Interviewer: The target is an archaeal thioredoxin: MIPLISPENIKKEERHRVFVWFTSPGCVPCRNLEPVMLRLYYHWRKKVDFLRISVDEYPEFAQENDITSVPTLVYYKDGKEVGRLDGIIKAEDIERLLKA

The starting binder is a nanobody: QVQLVESGGGLVQAGGSLRLSCAASGFISGILAEWWYRQAPGKEREWVAAINVASGATWYADSVKGRFTISRDNAKNTVYLQMNSLKPEDTAVYYCNVYKRVTFTRLPNYWGQGTQVTVSA

Backbone model:
Amino acid sequence: MIPLISPENIKKEERHRVFVWFTSPGCVPCRNLEPVMLRLYYHWRKKVDFLRISVDEYPEFAQENDITSVPTLVYYKDGKEVGRLDGIIKAEDIERLLKA
Amino acid sequence: QVQLVESGGGLVQAGGSLRLSCAASGFISGILAEWWYRQAPGKEREWVAAINVASGATWYADSVKGRFTISRDNAKNTVYLQMNSLKPEDTAVYYCNVYKRVTFTRLPNYWGQGTQVTVSA
Repeated sequence: MIPLISPENIKKEERHRVFVWFTSPGCVPCRNLEPVMLRLYYHWRKKVDFLRISVDEYPEFAQENDITSVPTLVYYKDGKEVGRLDGIIKAEDIERLLKA
Repeated sequence: QVQLVESGGGLVQAGGSLRLSCAASGFISGILAEWWYRQAPGKEREWVAAINVASGATWYADSVKGRFTISRDNAKNTVYLQMNSLKPEDTAVYYCNVYKRVTFTRLPNYWGQGTQVTVSA
């Protein structure tokens, strides 16, 4: 299960590689993405921290990170954003982003 | 559509106080968070204060902690910024921002036109 966490636990500069999944409870595309995210999480979790953030619970953090739609995936290396995905998200796009 | 109108800006001497207001109108359901930003001449717009509408939790930039207070009147859909102990460095155009849900997947930002705050030495 990808952990649902609060923003203060992200500590981007203390983490080598962090993949953040912005979600919302009423978001059907977010629910449809979950099986893909679980598969990738179990494959990558020893190299990449996977974190899940609710935009409904932490709208201030979502706004600060320019999240204007869900689902949105943001990938950080050593505290710097490497890239992000939104809209229609496919597994191969996520894998490409993780290998960047 | 949400319309935001800031008011309460003006000229004040250092050490003085101002209270800014931002009234939201139009399709105001689904507002999740509201912010105050400011932009001084020649500088980038910077975040000043934020409020989570549901929980009432607040956050402040380090430069204003202890001097500024954000609050919200939910019945009036109006957010306030009480600015005390003003310094010349606080001189800027102050903008309010609304982060709101419009669909299950879309959460756009709305911006006001800004109100000028000028703090004289």

Where do they meet?

Designer: The binder's CDR1, CDR2 and nearby framework face the target helix carrying Pro59, Glu60 and Gln63. CDR3 also reaches target loops around Ser24, Asp56 and Thr68 to Val70. Numbering is sequential along each chain, with no antibody scheme. Every structure and outcome here is predicted, and none is measured.

Interviewer: Suppose we change the binder's Arg101 to Lys and Phe104 to Gln. What happens to binding?

Designer: Predicted binding drops sharply. In the starting design, our baseline, these CDR3 residues reach the target's loops: Arg101 hydrogen-bonds to Ser24 and forms a salt bridge with Asp56, while Phe104 rests on Gly26. The mutant has no reliable pose, and this pair alone cannot separate the substitutions.

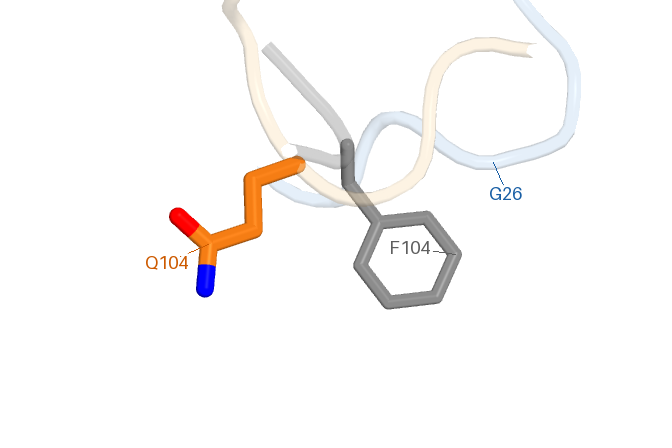
Phe104 to Gln beside target Gly26, with the old side chain gray, the new one orange and target residues blue. Only one of the repeated predictions is pictured each time, with dashes for its possible hydrogen bonds; the discussion ignores those that don't recur across predictions.

Interviewer: With Ala33 to Ile and Tyr99 to Ala, would the binder hold on more firmly?

Designer: No, far less firmly, by prediction. Ala33 in CDR1 touches the target's Pro59. Tyr99 in CDR3 covers Pro59, Ala62 and Gln63 and hydrogen-bonds to the Ile67 backbone. No convincing pose emerges. Losing the ring may leave a hollow, and isoleucine may crowd Pro59.

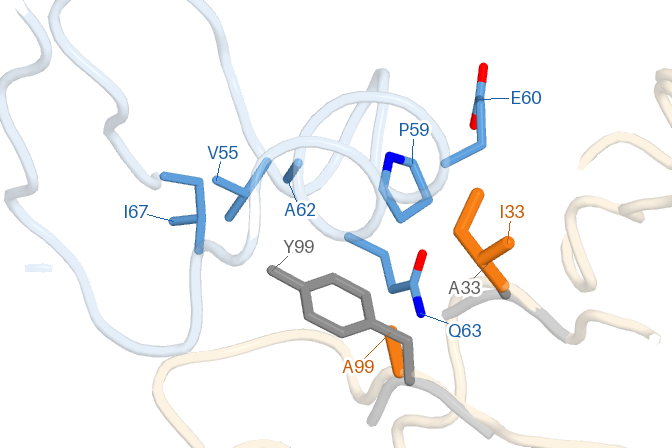
Tyr99 to Ala and Ala33 to Ile, laid onto the earlier pose near target Pro59, Ala62, Gln63 and Ile67.

Interviewer: True or false: Arg101 to Lys with Phe104 to Ile outperforms the baseline.

Designer: False, they roughly tie in predicted binding, so the baseline stays. Lys101 preserves both bonds to the target's Ser24 and Asp56, and Ile104 leans on Cys27 instead of Gly26. Lysine can evidently serve here, which points to Gln104 as the trouble in the first mutant.

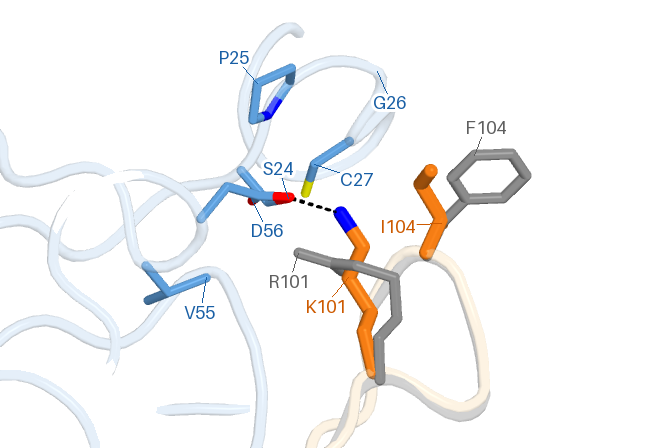
Phe104 to Ile and Arg101 to Lys near target Ser24, Gly26, Cys27 and Asp56.

Interviewer: Are Leu32 to Ile, Trp35 to Thr and Thr105 to His together enhancing, neutral or detrimental?

Designer: Strongly detrimental to predicted affinity. In CDR1, Leu32 touches the target's Pro59, and Trp35 spans Pro59, Glu60 and Gln63. Thr105 in CDR3 meets Pro29 and pairs backbones with Val70. Both ends of the interface change, and without a trustworthy pose the cause stays open.

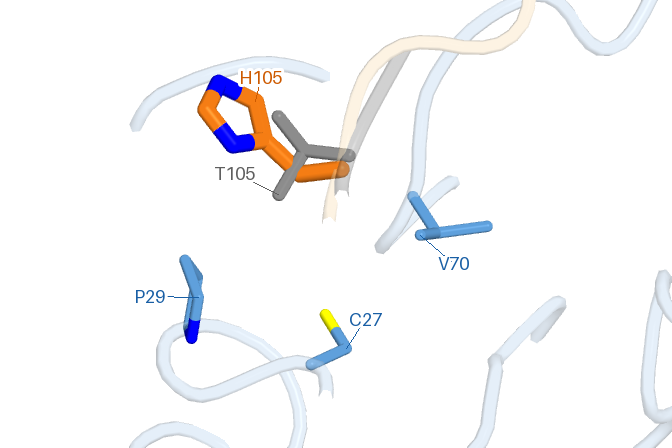
Thr105 to His near target Cys27, Pro29 and Val70.

Interviewer: Does the mutant with Arg101 to Glu and Leu107 to Ile hold on more tightly?

Designer: Seemingly not; its modelled grip loosens greatly, and its placement is uncertain. Glutamate would face the target's Asp56 with like charge. Leu107 in CDR3 lies against Val55, Thr68, Ser69 and Val70, pairing backbones with Thr68, and isoleucine's earlier branching may fit poorly there.

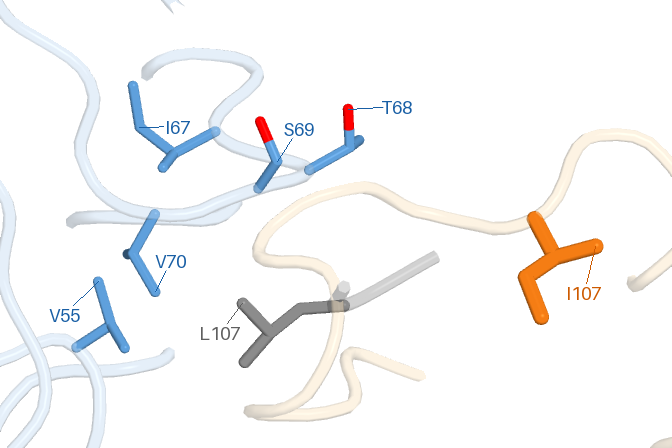
Leu107 to Ile, laid onto the earlier pose near target Val55, Thr68, Ser69 and Val70.

Interviewer: Is binding lower or higher after Tyr99 to Arg and Phe104 to Asp?

Designer: Higher, as predicted, and this becomes the baseline. Arg99 gives up tyrosine's contact with the target's Pro59 and Ala62, but keeps the Ile67 bond and adds one to Gln63. Asp104 touches Cys27 and hydrogen-bonds to the Val28 backbone, a natural partner for a carboxylate. Either could drive the gain, which comes although Arg101 loses its Ser24 bond.

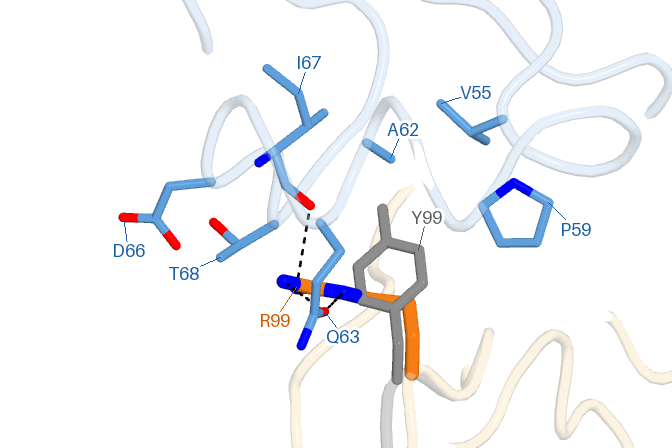
Tyr99 to Arg near target Pro59, Ala62, Gln63 and Ile67.

Interviewer: Suppose we introduce Ala33 to Val and Arg101 to Ile. What happens?

Designer: Computed binding falls steeply, with no dependable pose. Isoleucine cannot replace Arg101's salt bridge to the target's Asp56, and valine adds bulk where Ala33 already touches Pro59.

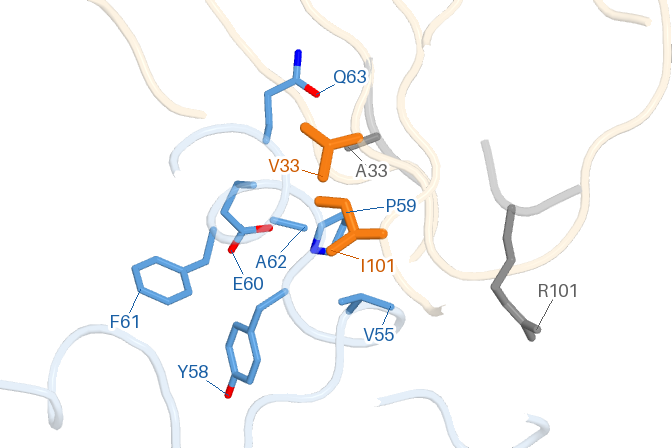
Arg101 to Ile and Ala33 to Val, laid onto the earlier pose near target Val55, Pro59 and Glu60.

Interviewer: Would Ala33 to Met and Arg101 to Met give a firmer hold?

Designer: No, a much weaker one is expected, again without a settled pose. Methionine is flexible, but still brings no charge to the target's Asp56 and more bulk to Pro59. Either could be responsible.

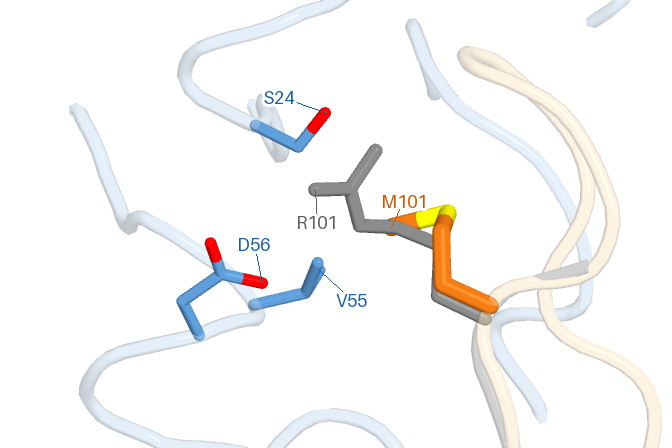
Arg101 to Met near target Ser24, Val55 and Asp56.

Interviewer: True or false: Asp104 to Lys, Thr105 to Ile and Leu107 to Ile together beat the baseline.

Designer: False, the mutant is predicted to underperform badly, and its pose is unresolved. Lysine cannot accept aspartate's hydrogen bond from the target's Val28 backbone. The isoleucines alter the stretch that pairs with Val70 and Thr68, so they may disturb that alignment.

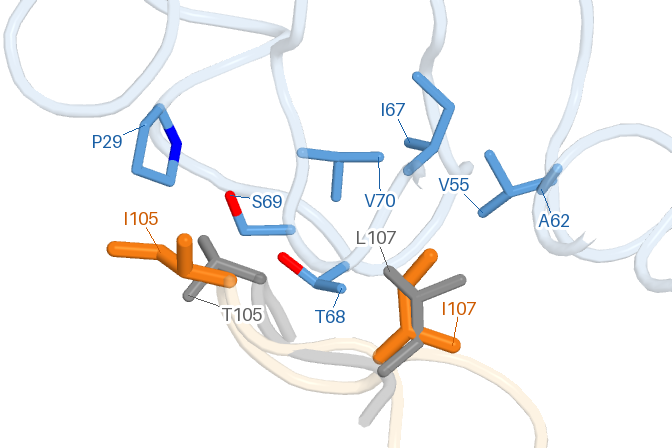
Leu107 to Ile and Thr105 to Ile near target Pro29, Val55, Thr68 and Val70.

Interviewer: How would you classify Leu32 to Asn with Asp104 to Tyr?

Designer: Highly detrimental in the prediction. Asn32 stays on the target's Pro59 and swaps leucine's packing against Asp56 for a bond to its backbone. Tyr104 rests on Pro29, losing the Cys27 contact and Val28 bond. The new contacts apparently don't repay the old.

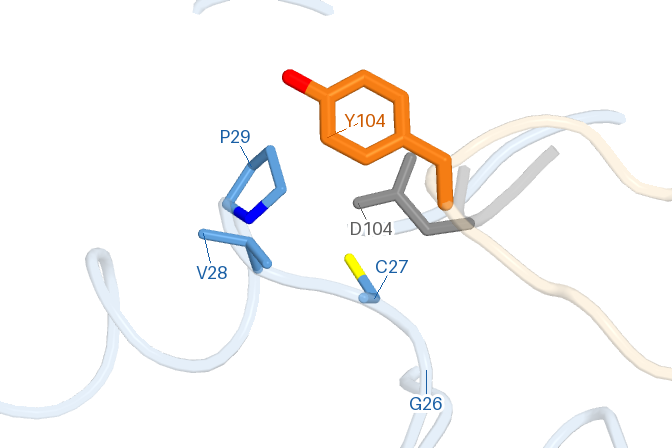
Asp104 to Tyr near target Cys27, Val28 and Pro29.

Interviewer: Do Trp35 to Asn, Arg99 to Tyr and Leu107 to Phe tighten the grip?

Designer: Seemingly yes, by a large predicted margin, making this the baseline. Asn35 replaces broad packing with a hydrogen bond to the target's Gln63. The restored Tyr99 covers Val55, Pro59, Ala62 and Gln63, still bonding to Ile67. Phe107 keeps the Thr68 pairing and Val55 contact, leaves Ser69, and reaches Ser24 and Val70. Asp104 now meets Ser24 and Gly26. The rings plausibly fill the surface around Val55 better, though no substitution is isolated.

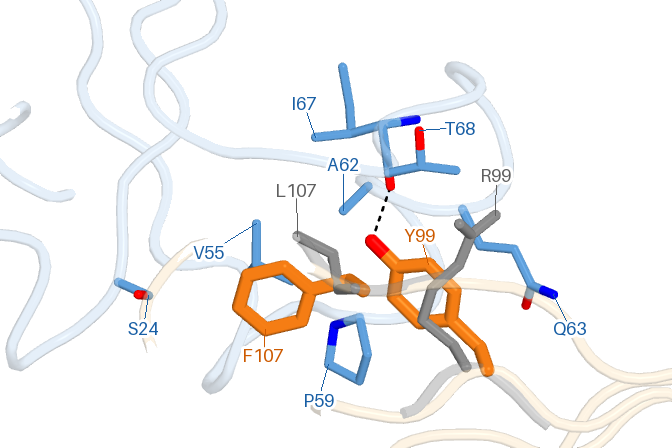
Leu107 to Phe and Arg99 to Tyr near target Ser24, Val55, Pro59, Gln63 and Thr68.

Interviewer: Is binding lower or higher after Leu32 to Tyr, Asp104 to Tyr and Phe107 to His?

Designer: Far lower, by prediction, and no credible pose remains. Histidine puts a more polar ring against the target's Val55 and Val70. The tyrosines add bulk where Leu32 meets Pro59 and Asp104 meets Gly26. Any of these could hurt.

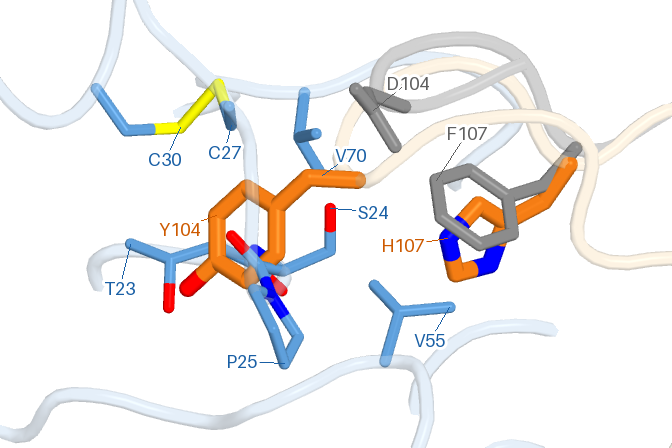
Asp104 to Tyr and Phe107 to His, laid onto the earlier pose near target Ser24, Val55 and Val70.

Interviewer: What happens with Leu32 to Tyr, Trp59 to Lys and Asn109 to Leu?

Designer: Predicted binding decreases greatly. Lys59 in CDR2 trades tryptophan's packing on the target's Glu60 for a salt bridge, and bonds to the Glu57 backbone. But Tyr32 leaves Pro59, only grazing Val55 and Asp56. Leu109 in CDR3 cannot keep asparagine's bond to Gln63, and the binder's Asn35 and Asn97 lose theirs, although Tyr37 gains one. Disrupting that network may outweigh the new charge pair.

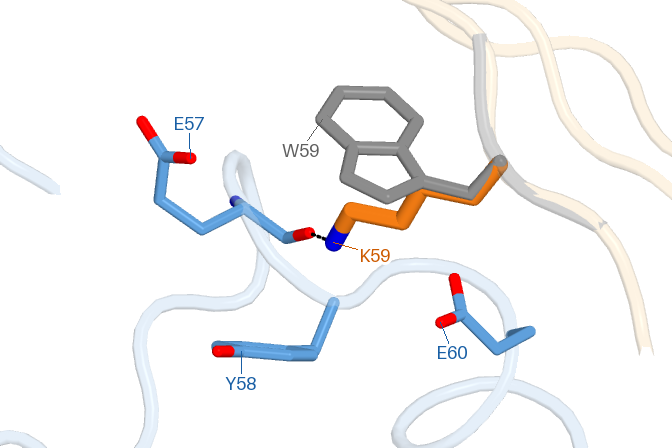
Trp59 to Lys, with the old binder laid onto the new pose, near target Glu57, Tyr58 and Glu60.

Interviewer: Would Thr105 to Phe, Arg106 to Ser and Asn109 to Ser hold more firmly?

Designer: No, much less firmly in the model. Phe105 keeps the pairing with the target's Val70 but loses Cys27 and Pro29. Ser106, like arginine, only brushes Thr68 and Ser69, and Ser109 still bonds to Gln63. The lost packing is a suspect, though the contacts hardly explain so large a drop.

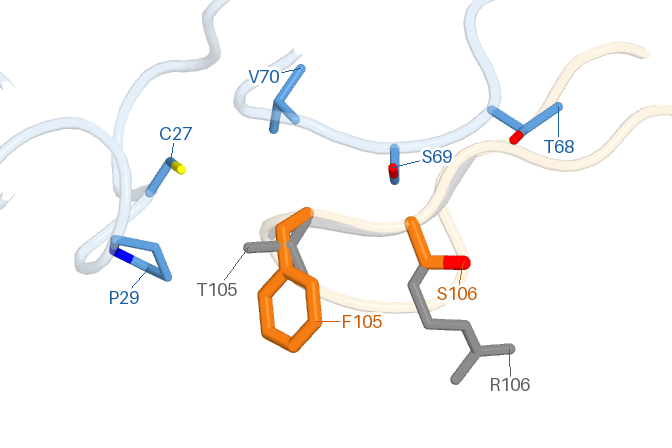
Thr105 to Phe and Arg106 to Ser near target Cys27, Pro29, Thr68 and Val70.

Interviewer: True or false: Asn52 to Arg with Pro108 to Ser outperforms the baseline.

Designer: True, it is predicted to bind better and becomes the baseline. In CDR2, Asn52's hydrogen bond to the target's Glu60 gives way to a salt bridge, and Arg52 also reaches Pro59 and the Glu57 backbone. Pro108 in CDR3 only skims Thr68, and serine makes no lasting contact. Arginine looks the likelier contributor, though serine could affect loop shape. Meanwhile, Asp104 loses Ser24 and Gly26, and Phe107 loses Ser24.

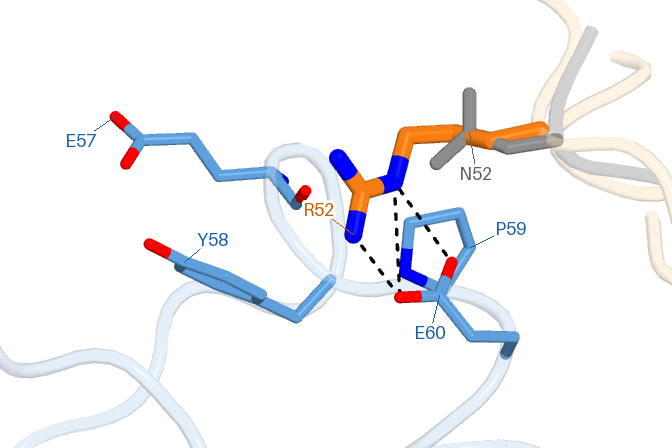
Asn52 to Arg near target Glu57, Pro59 and Glu60.

Interviewer: Enhancing, neutral or detrimental: Leu32 to Arg with Asn97 to Lys?

Designer: Detrimental to predicted affinity, so the baseline stands. Arg32 keeps contact with the target's Pro59 and adds a salt bridge to Asp56. However, Lys97 in CDR3 loses asparagine's bond to Gln63, and Thr105 slips off Cys27. Those losses may cost more than the extra charge pair gains.

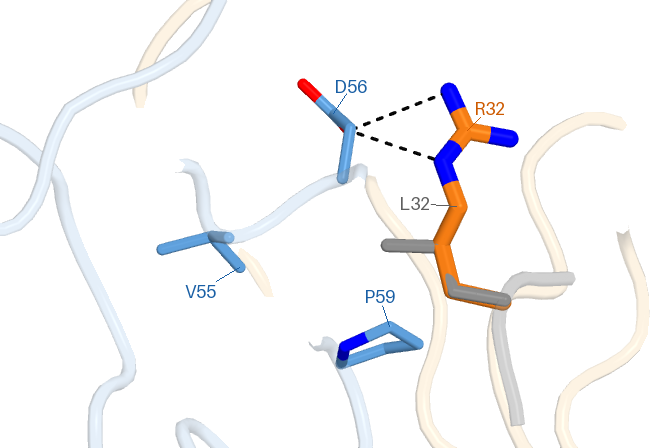
Leu32 to Arg near target Val55, Asp56 and Pro59.

Interviewer: Which design is best overall?

Designer: The one carrying Trp35 to Asn, Asn52 to Arg, Phe104 to Asp, Leu107 to Phe and Pro108 to Ser. It has a confidently modelled interface and is predicted to bind far better than the start: QVQLVESGGGLVQAGGSLRLSCAASGFISGILAENWYRQAPGKEREWVAAIRVASGATWYADSVKGRFTISRDNAKNTVYLQMNSLKPEDTAVYYCNVYKRVTDTRFSNYWGQGTQVTVSA

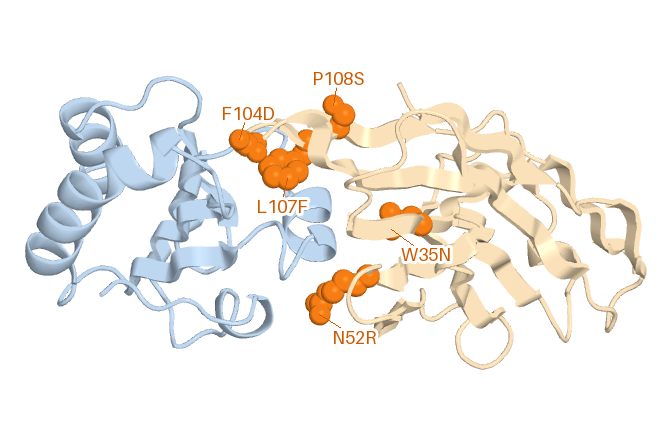
The final complex, with the target pale blue, the binder pale orange and side chains differing from the start as orange spheres.

Interviewer: So what does this target want from a binder?

Designer: The predictions favor positive charge facing its acids: arginine or lysine at binder position 101 for Asp56, and Arg52 for Glu60, beside Trp59. They favor hydrogen-bonding side chains around the target's Gln63, supplied by Asn35, Asn97 and Asn109. Binder Tyr99 and Phe107 cover the surface around Val55, while Thr105 and Phe107 pair backbones with Val70 and Thr68. Leu32 and Ala33 suit the target's Pro59. Asp104 is retained, but has no steady final contact.

Most substitutions come in groups, so the warnings are tentative. The predictions argue against enlarging binder residue 33 or 105, removing the positive charge at 101, placing isoleucine at 107 or tyrosine at 32 or 104, and gaining a salt bridge at the expense of bonds to the target's Gln63.